Mutations in an antibody Fv modeled against a Tat pathway signal sequence domain protein

A glutamate on one strand of the target lay where the heavy chain (HC) and light chain (LC) of the starting antibody met. The target was a Tat pathway signal sequence domain protein from Alphaproteobacteria. All structures were computed models, and the binding outcomes were predictions drawn from them rather than measurements.

Target sequence: MTLARRAAAMALATTVCAGPAFAQDAAPPVEIELNKLEAREGGCQAYLVARNLGGLAHESLRLDVVLFDRDGVIARRLAVEAGPLPAEKTMVKAFVAEGVACEAIGSALLNDVLSCGGDGPCLDAVQVVARPPLTFTK

Starting Fv: VH: EVQLQESGPGLVKPSETLSLTCTVSGDSFSDSLWNWIRQPPGRALEWMGYISYSGITNYSLSLRSRITISRDTSKNQYSLRLSSVTAADTAMYYCALGDSRDNYLAYWGQGTTVTVSS VL: DIVLTQSPSSLSASVGDRVTITCRASESLSFLAQPALHWFQQKPGKAPKLLIYLASSLQSGVPSRFSGSGSGTDFTLTISSLQPEDFATYYCQQDQDSSRTFGQGTKLEIK

The predicted pose of the binder on its target:
């Protein structure tokens, strides 16, 4: 009995792992755009363009919004209901920042999302943008 | 807890100025809107106006020419002045405010009655 | 200004009844981020008490027999099983236009 030996050429398979690409592929499904500020008696009306880019409807989407003045001091904090927001729908929502002049607003912060009608941390469901010169961060 | 108390004269003569003060105590919400609301006897509530912490005011259209709301942040007080009063200004007067994030009128004083009479 | 009209102006009911009060706005309250329509209870000689905010949200400490619904121009306050302490006057209020407008009130009396 003769042992036949076959040398198998080992091909080195390189697995390319795109490490942080998973985080980028999980972009928040809801985009809230701070689109416009409009002067009102006693305050400032803000317009939001809410885009649900995902397949999950949000019956409620309560945004904890902080407005800073031009010196970075808190000028107003308010809860804004941006829902209901059906799946794959874009809607215009508005709120009034009473007691703040539009010219006095330097920036806005999405501090938290208080409810989102879905599973998991509600803040992770929302990304924010603004039309320049407006500033809206998370 | 936030507590509100109105104070001021209960009787004001026609053509004079009604002047009231609201004192806020307890856990205050300095970034809230400070409202005045009145209620004539047997009638509906009527919002008069508000002032913000930064001093921005908003007055009801019907009262705008006669009303001034002001505040003294060092004393947690705000004041109502209503000029040129008539018998139609006889009412219960309330101060009210919302919490720091929501401007729903959740906190009310007990009210003070003002009668406009000769 | 936005005008709020309540119906009925008064009603009589018995303990245990289901009561419905409506509020109609002269223009839609849905354009801003949510319905800026709130409900208050006022007992004789007392300050108003907030019951419902944003049409349907129950204020802390308010019994669950109170509920609100509606959108656009038409809103409803419901008391599912009337209790003795619920006999009062009820007001709707809006703040969409930066003013605060109250309805004329609905007086709920014991039958």
């Amino acid at each position: 009995m003769t042992l036949a030996r076959r040398a198998a050429a080992m091909a080195l398979a390189t697995t390319v792992c795109a490490g942080p690409a998973f985080a980028q592929d999980a972009a928040p499904p809801v985009e809230i755009e701070l689109n416009k500020l409009e002067a009102r008696e006693g305050g400032c009306q803000a317009y939001l363009v809410a885009r649900n880019l995902g397949g999950l409807a949000h019956e409620s989407l309560r945004l904890d919004v902080v407005l800073f003045d031009r010196d970075g001091v808190i000028a107003r904090r308010l809860a804004v209901e941006a829902g209901p927001l059906p799946a794959e729908k874009t809607m215009v929502k508005a709120f009034v920042a009473e007691g703040v002049a539009c010219e006095a607003i330097g920036s806005a912060l999405l501090n938290d999302v208080l409810s989102c009608g879905g599973d998991g941390p509600c803040l992770d469901a929302v990304q924010v943008v603004a039309r320049p010169p407006l500033t809206f961060t998370k | 807890e936030v507590q509100l108390q109105e104070s001021g004269p209960g009787l004001v003569k026609p053509s004079e100025t009604l002047s009231l003060t609201c004192t806020v105590s307890g856990d205050s919400f300095s970034d809230s809107l400070w409202n005045w609301i009145r209620q004539p006897p047997g009638r509906a509530l009527e919002w008069m106006g508000y002032i913000s912490y930064s001093g921005i005011t908003n007055y009801s259209l019907s009262l705008r020419s006669r009303i001034t709301i002001s505040r003294d942040t060092s004393k947690n007080q705000y004041s109502l002045r209503l000029s040129s009063v008539t018998a139609a200004d006889t009412a219960m007067y309330y101060c009210a405010l919302g919490d720091s994030r929501d401007n729903y009128l959740a906190y009310w004083g007990q009210g003070t009655t003002v009668t406009v009479s000769s | 200004d936005i005008v709020l009209t309540q119906s009925p102006s008064s009603l009589s009911a018995s303990v245990g009844d289901r009561v419905t009060i409506t509020c109609r706005a002269s223009e839609s309250l849905s354009f801003l981020a949510q319905p800026a329509l709130h409900w208050f209870q006022q007992k004789p000689g007392k300050a108003p008490k907030l019951l419902i905010y944003l049409a349907s949200s129950l204020q802390s400490g308010v019994p669950s027999r109170f509920s609100g619904s509606g959108s656009g121009t038409d809103f409803t306050l419901t008391i599912s099983s009337l209790q003795p302490e619920d006999f009062a006057t009820y007001y709707c209020q809006q703040d969409q236009d930066s003013s605060r407008t109250f309805g004329q009130g609905t007086k709920l009396e014991i039958k």

Numbering was sequential along each chain, and residues without an HC or LC prefix belong to the target. The glutamate, Glu98, formed a salt bridge with LC Arg100 and lay against HC Leu33 and HC Tyr50. Nearby, CDR-H2 covered the loop residues Gly42 and Gly99, while CDR-H1 and CDR-H3 met the strand bearing Arg76. Each design was built on and compared with the reference, the best design up to that point.

Design 1. The predicted effect of HC Asp31 to Ser and HC Thr57 to Gln on binding was neutral. In CDR-H1, HC Ser31 kept the hydrogen bond from its backbone to Arg76 and added packing against Arg76 and Arg77, suggesting that an acid was not essential there. In CDR-H2, HC Thr57 had only grazed Gly42, and the glutamine made no lasting contact. Elsewhere, HC Asn58 left Gly42 and HC Ser100 lost its backbone hydrogen bond to Arg76. Neither mutation was kept.

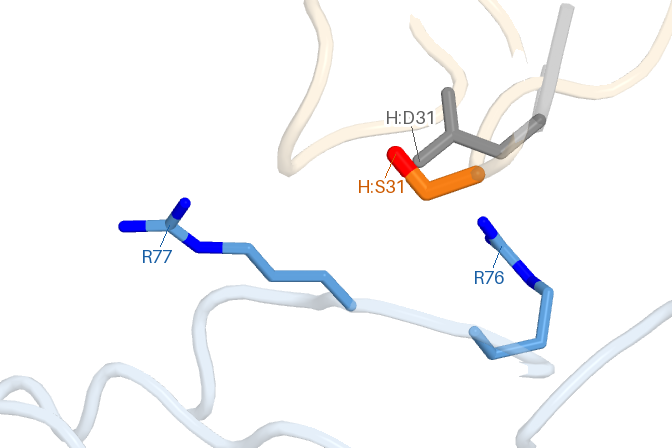
HC Asp31 to Ser beside Arg76 and Arg77, with the old side chain in gray, the new one in orange and target residues in blue. These views use one predicted model apiece and draw its polar contacts as dashes; the description keeps to bonds found in a majority of the models.

Design 2. There was reason to expect that HC Asn58 to Arg would make binding to the target weaker. The asparagine, in CDR-H2, had rested against Gly42. The variant could not be placed reliably on the target, so its contacts offered no explanation, and the starting design remained the reference.

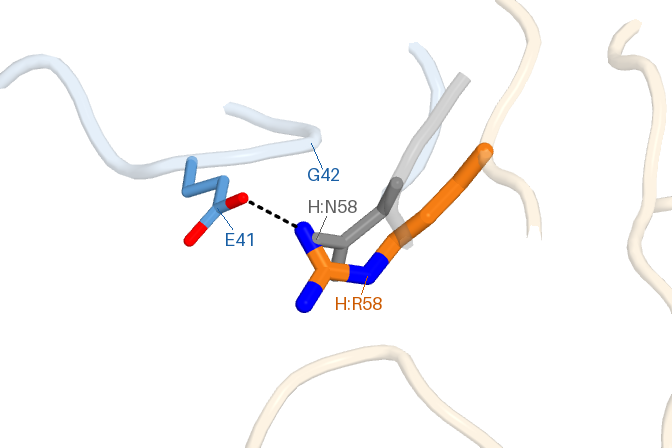
HC Asn58 to Arg near Glu41 and Gly42.

Design 3. In summary, LC Ser98 to Gly was predicted to be a neutral change. This CDR-L3 serine had only brushed Arg40 and Glu41, and the glycine was similarly marginal beside Arg40 and Glu98. HC Ile56 gained packing on Val100. The serine side chain apparently contributed little, and the reference was unchanged.

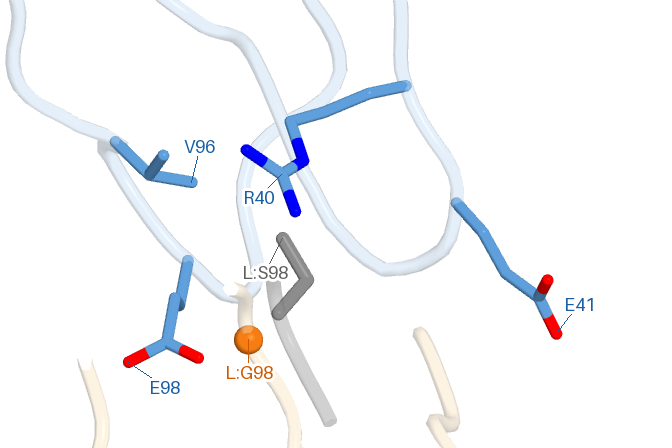
LC Ser98 to Gly with Arg40, Glu41, Val96 and Glu98.

Design 4. The modeled complex suggested that HC Asp31 to Val and HC Ser54 to Tyr tightened binding relative to the reference. HC Val31 retained its backbone hydrogen bond to Arg76 and packed against Ile74 and Ala75, nonpolar partners suited to a branched hydrocarbon. In CDR-H2, HC Ser54 had hydrogen-bonded to the Gly99 backbone, whereas the longer tyrosine bonded to Asp69 and packed on Ala75. The added nonpolar contact plausibly outweighed the loss of backbone hydrogen bonds from HC Ser100 to Arg76 and from HC Arg101 to Ala79. The share of each mutation was unresolved, and both entered the new reference.

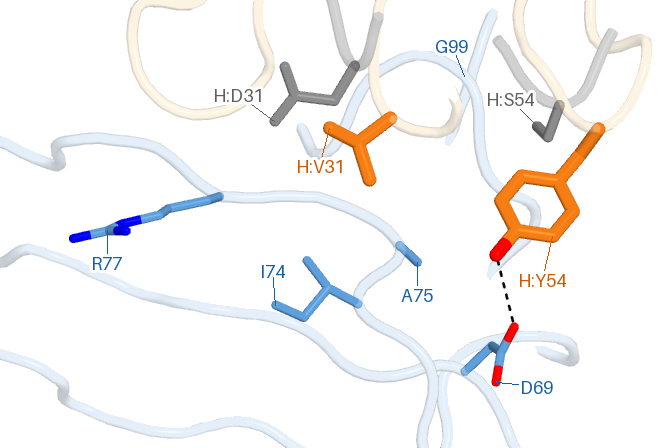
HC Asp31 to Val and HC Ser54 to Tyr among Asp69, Ile74, Ala75, Arg77 and Gly99.

Design 5. In the variant with HC Ser52 to Val and LC Ser98 to Gly, predicted binding was weaker than in the reference. HC Val52, in CDR-H2, still packed on Gly99 but had no hydroxyl to bond with its backbone. LC Ser98 hydrogen-bonded to Glu98 in this reference, an interaction that glycine also gave up. HC Ile56 lost contact with Gly42, and gains by CDR-H3, including a salt bridge from HC Asp102 to Arg62, did not compensate. The neutral result of design 3 pointed toward the valine as the cause, although the background differed. Both mutations were dropped.

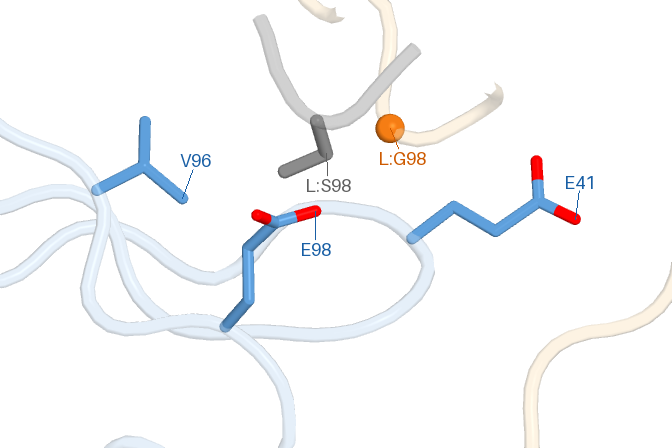
LC Ser98 to Gly with Glu41, Val96 and Glu98.

Design 6. The predicted effect of HC Tyr50 to Arg, HC Tyr104 to Arg and LC Leu32 to Met was strongly detrimental. HC Tyr50, in CDR-H2, had hydrogen-bonded to both the Gly42 backbone and Glu98 while packing on the latter. HC Tyr104, in CDR-H3, had only skimmed Ala79, and LC Leu32, in CDR-L1, had packed on Ala94. No dependable complex emerged. Losing the well-connected HC Tyr50 was a plausible but unisolated cause, and the reference stood.

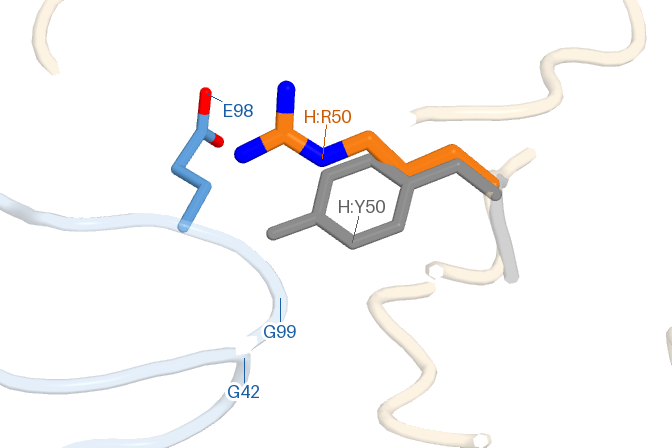
HC Tyr50 to Arg near Gly42, Glu98 and Gly99, with the variant superimposed on the earlier design's pose.

Design 7. There was reason to expect that HC Asn103 to Arg and LC Leu32 to Arg would make binding much weaker. HC Asn103, in CDR-H3, had hydrogen-bonded to Arg76, and LC Leu32 had lain against Ala94. The variant's placement was uncertain. Bringing one positive charge toward Arg76 and another into a nonpolar contact could each have been costly. Neither mutation was retained.

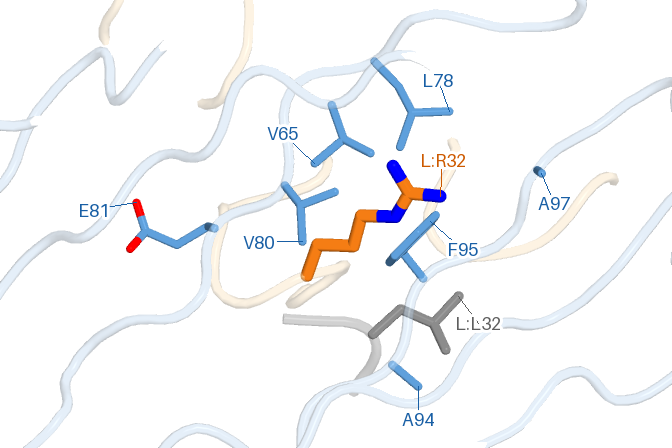
LC Leu32 to Arg, superimposed on the earlier design's pose, near Val65, Leu78, Val80, Ala94 and Phe95.

Design 8. In summary, LC Leu32 to Val with LC Asp97 to Glu was computed to be a neutral change. The shorter valine gave up Ala94 and scarcely reached Glu81. In CDR-L3, the salt bridge from LC Asp97 to Arg40 dwindled to a glancing contact with glutamate. Both interactions therefore seemed dispensable, and the reference stayed the same.

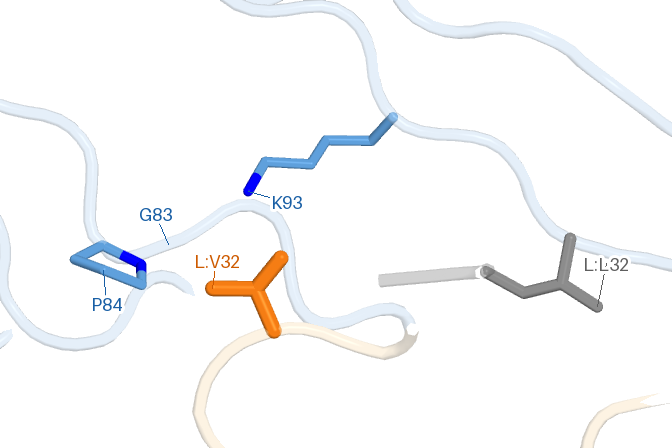
LC Leu32 to Val near Gly83, Pro84 and Lys93, with the old binder superimposed on the new pose.

Design 9. Modeling suggested that HC Tyr50 to Glu, HC Tyr104 to Phe and LC Asp97 to Glu greatly loosened binding. No trustworthy complex was obtained. LC Glu97 had been tolerated in design 8, and phenylalanine removed only a hydroxyl from a residue that hardly met Ala79. Suspicion thus fell on HC position 50, where an acid would face Glu98. Designs with either charge there had now fared poorly, consistent with a need for the tyrosine's ring and hydroxyl, although both had also altered HC Tyr104. The variant was discarded.

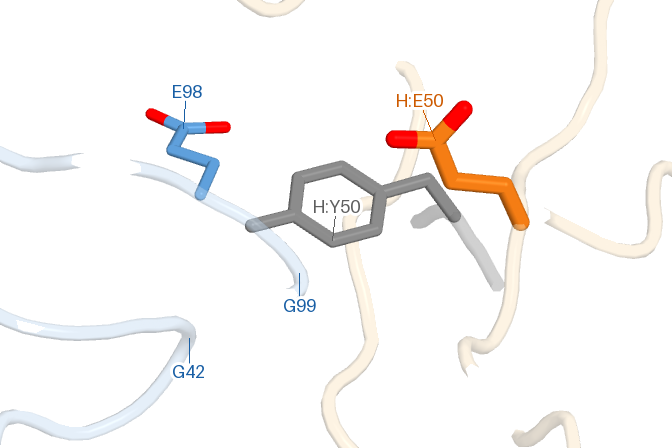
HC Tyr50 to Glu near Gly42, Glu98 and Gly99.

Design 10. With LC Leu32 to His and LC Ala33 to Trp, predicted binding was about as strong as in the reference. The histidine lost the leucine's contact with Ala94 and found no stable partner. The tryptophan packed on Glu81, Lys93 and Ala94, which the alanine had only grazed. The changes may have offset each other, or this CDR-L1 edge may have mattered little. Neither was carried forward.

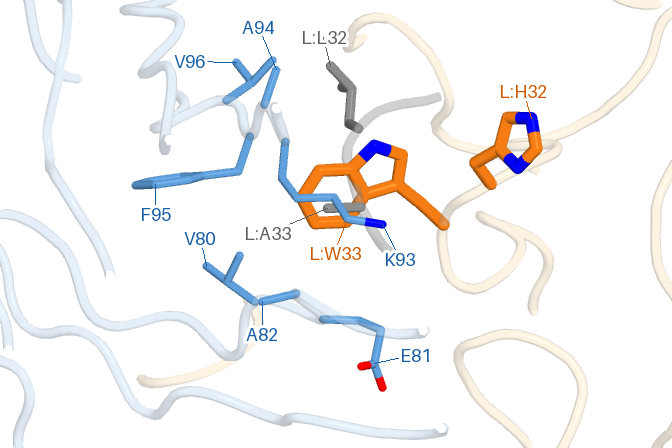
LC Ala33 to Trp and LC Leu32 to His beside Val80, Glu81, Lys93, Ala94 and neighboring residues.

Design 11. The predicted effect of HC Ser30 to Arg, HC Asn58 to Arg and LC Ser98 to Gly was favorable. HC Ser30, in CDR-H1, had made no persistent contact, but arginine reached the acidic pair Asp69 and Asp71, forming salt bridges and packing on Val73. HC Arg58 traded the asparagine's contact with Gly42 for packing on Glu41 and a hydrogen bond to its backbone, at the price of approaching the like-charged Arg40. LC Gly98 and HC Tyr50 no longer offered hydrogen bonds to Glu98. On the starting background, HC Arg58 alone had been unfavorable and LC Gly98 neutral, so HC Arg30 was the likeliest contributor, though never tested alone. All three entered the new reference.

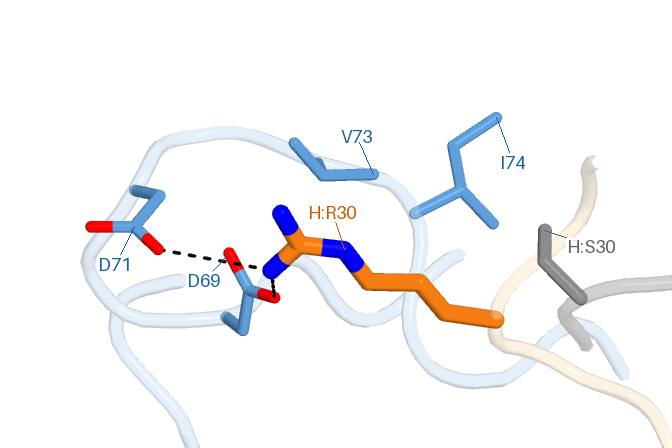
HC Ser30 to Arg with Asp69, Asp71, Val73 and Ile74.

Design 12. There was reason to expect that HC Leu33 to Tyr, HC Thr57 to Arg and LC Arg100 to Lys would make binding far weaker. HC Leu33, in CDR-H1, had packed on Glu98, and LC Arg100, in CDR-L3, had paired with its charge, whereas HC Thr57 was peripheral to Gly42. The variant had no well-defined position on the target. A bulkier ring and a shorter cation may have disturbed the fit around Glu98. The reference was retained.

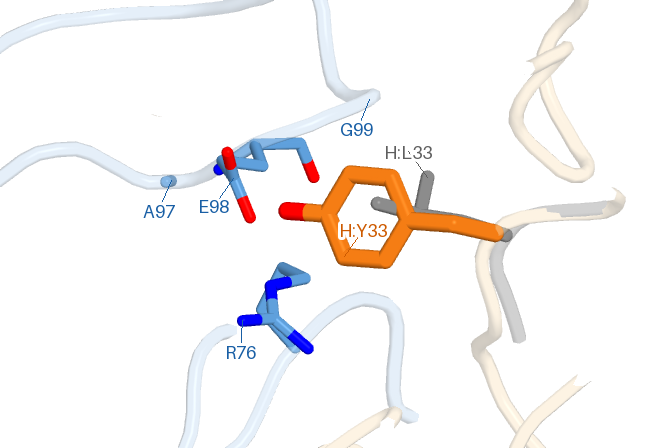
HC Leu33 to Tyr near Arg76, Ala97, Glu98 and Gly99, with the variant superimposed on the earlier design's pose.

Design 13. In summary, HC Ile56 to Tyr with HC Thr57 to Leu was predicted to be a large setback. The tyrosine, in CDR-H2, covered the same residues as the isoleucine, namely Gly42, Gly99, Val100 and Ala101, while the leucine lost the threonine's faint contact with Gly42. HC Tyr50 exchanged its hydrogen bond to the Gly42 backbone for one to Glu98, and HC Tyr54 ceased packing on Asp69. These shifts hinted at a displaced loop but did not explain the size of the decline. Both mutations were set aside.

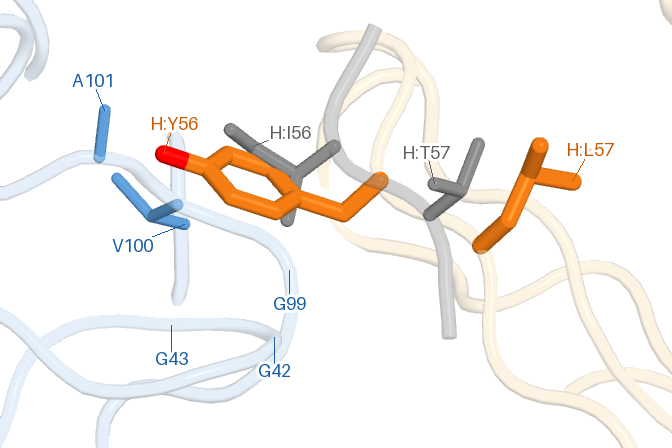
HC Ile56 to Tyr and HC Thr57 to Leu beside Gly42, Gly43, Gly99, Val100 and Ala101.

Design 14. The modeled complex suggested that LC Phe31 to Tyr tightened binding. Neither ring made sustained contact with the target from this CDR-L1 position. Elsewhere, HC Tyr50 regained its hydrogen bond to Glu98 and HC Tyr54 packed on the helical Ala104. Any benefit was presumably indirect, and the contacts did not reveal how the added hydroxyl produced it. This design became the reference.

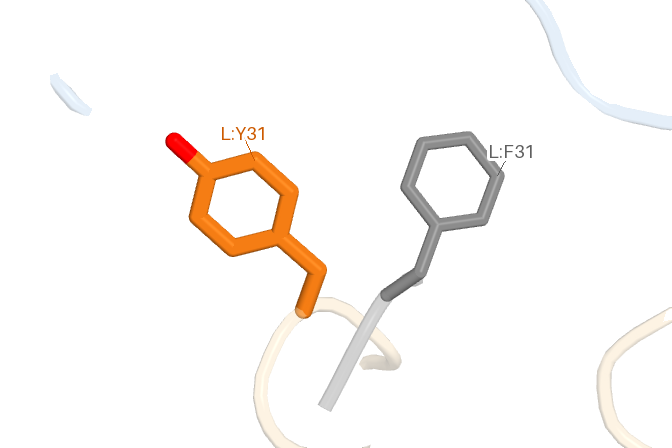
LC Phe31 to Tyr, with the old binder superimposed on the new pose and no target residue close enough to be drawn.

Design 15. With HC Leu33 to Ser and HC Tyr54 to Ser, predicted binding was much weaker than in the reference. The leucine had packed on Glu98, and the tyrosine had hydrogen-bonded to Asp69 while lying against it, Ala75, Val100 and Ala104. The variant could not be positioned with confidence. Small polar serines probably left both surfaces poorly covered, though their separate costs were unknown. Neither mutation was kept.

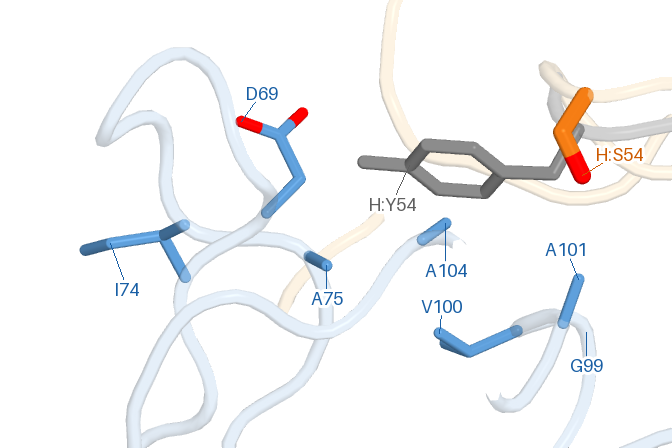
HC Tyr54 to Ser near Asp69, Ala75, Gly99, Val100 and Ala104, with the variant superimposed on the earlier design's pose.

Design 14 was the best overall, with a confidently modeled interface and predicted binding far better than at the start. It carried HC Ser30 to Arg, HC Asp31 to Val, HC Ser54 to Tyr, HC Asn58 to Arg, LC Phe31 to Tyr and LC Ser98 to Gly.

Final Fv: VH: EVQLQESGPGLVKPSETLSLTCTVSGDSFRVSLWNWIRQPPGRALEWMGYISYYGITRYSLSLRSRITISRDTSKNQYSLRLSSVTAADTAMYYCALGDSRDNYLAYWGQGTTVTVSS VL: DIVLTQSPSSLSASVGDRVTITCRASESLSYLAQPALHWFQQKPGKAPKLLIYLASSLQSGVPSRFSGSGSGTDFTLTISSLQPEDFATYYCQQDQDGSRTFGQGTKLEIK

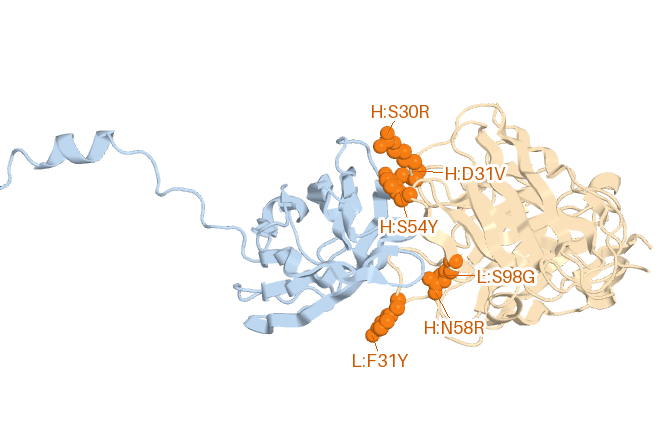
The whole final complex, with the target in pale blue, the binder in pale orange and side chains that differ from the start as orange spheres.

The predictions favored an interface carried mainly by CDR-H1 and CDR-H2, with Glu98 enclosed by aliphatic HC Leu33, aromatic HC Tyr50 and positively charged LC Arg100. Over the Gly42 and Gly99 loops, they favored a small hydroxyl side chain at HC position 52 and a branched nonpolar one at HC position 56. The improved designs added a long cation at HC position 30 for Asp69 and Asp71, a compact hydrophobe at HC position 31 for Ile74 and Ala75, and a tyrosine at HC position 54 that combined packing with a hydrogen bond to Asp69. HC Arg58 and framework HC Arg64 engaged Glu41, although the former appeared to depend on context, and tyrosine was preferred to phenylalanine at LC position 31 despite making no steady contact.

LC positions 32, 33, 97 and 98 accepted some substitutions without predicted gain. The models argued against a charge at HC position 50, a much larger or smaller residue at HC position 33, removal of the hydroxyl at HC position 52, a return to serine at HC position 54, an aromatic ring at HC position 56, and arginine at HC position 103 or LC position 32. Each of these cautions came from a design with several mutations and so remained an inference.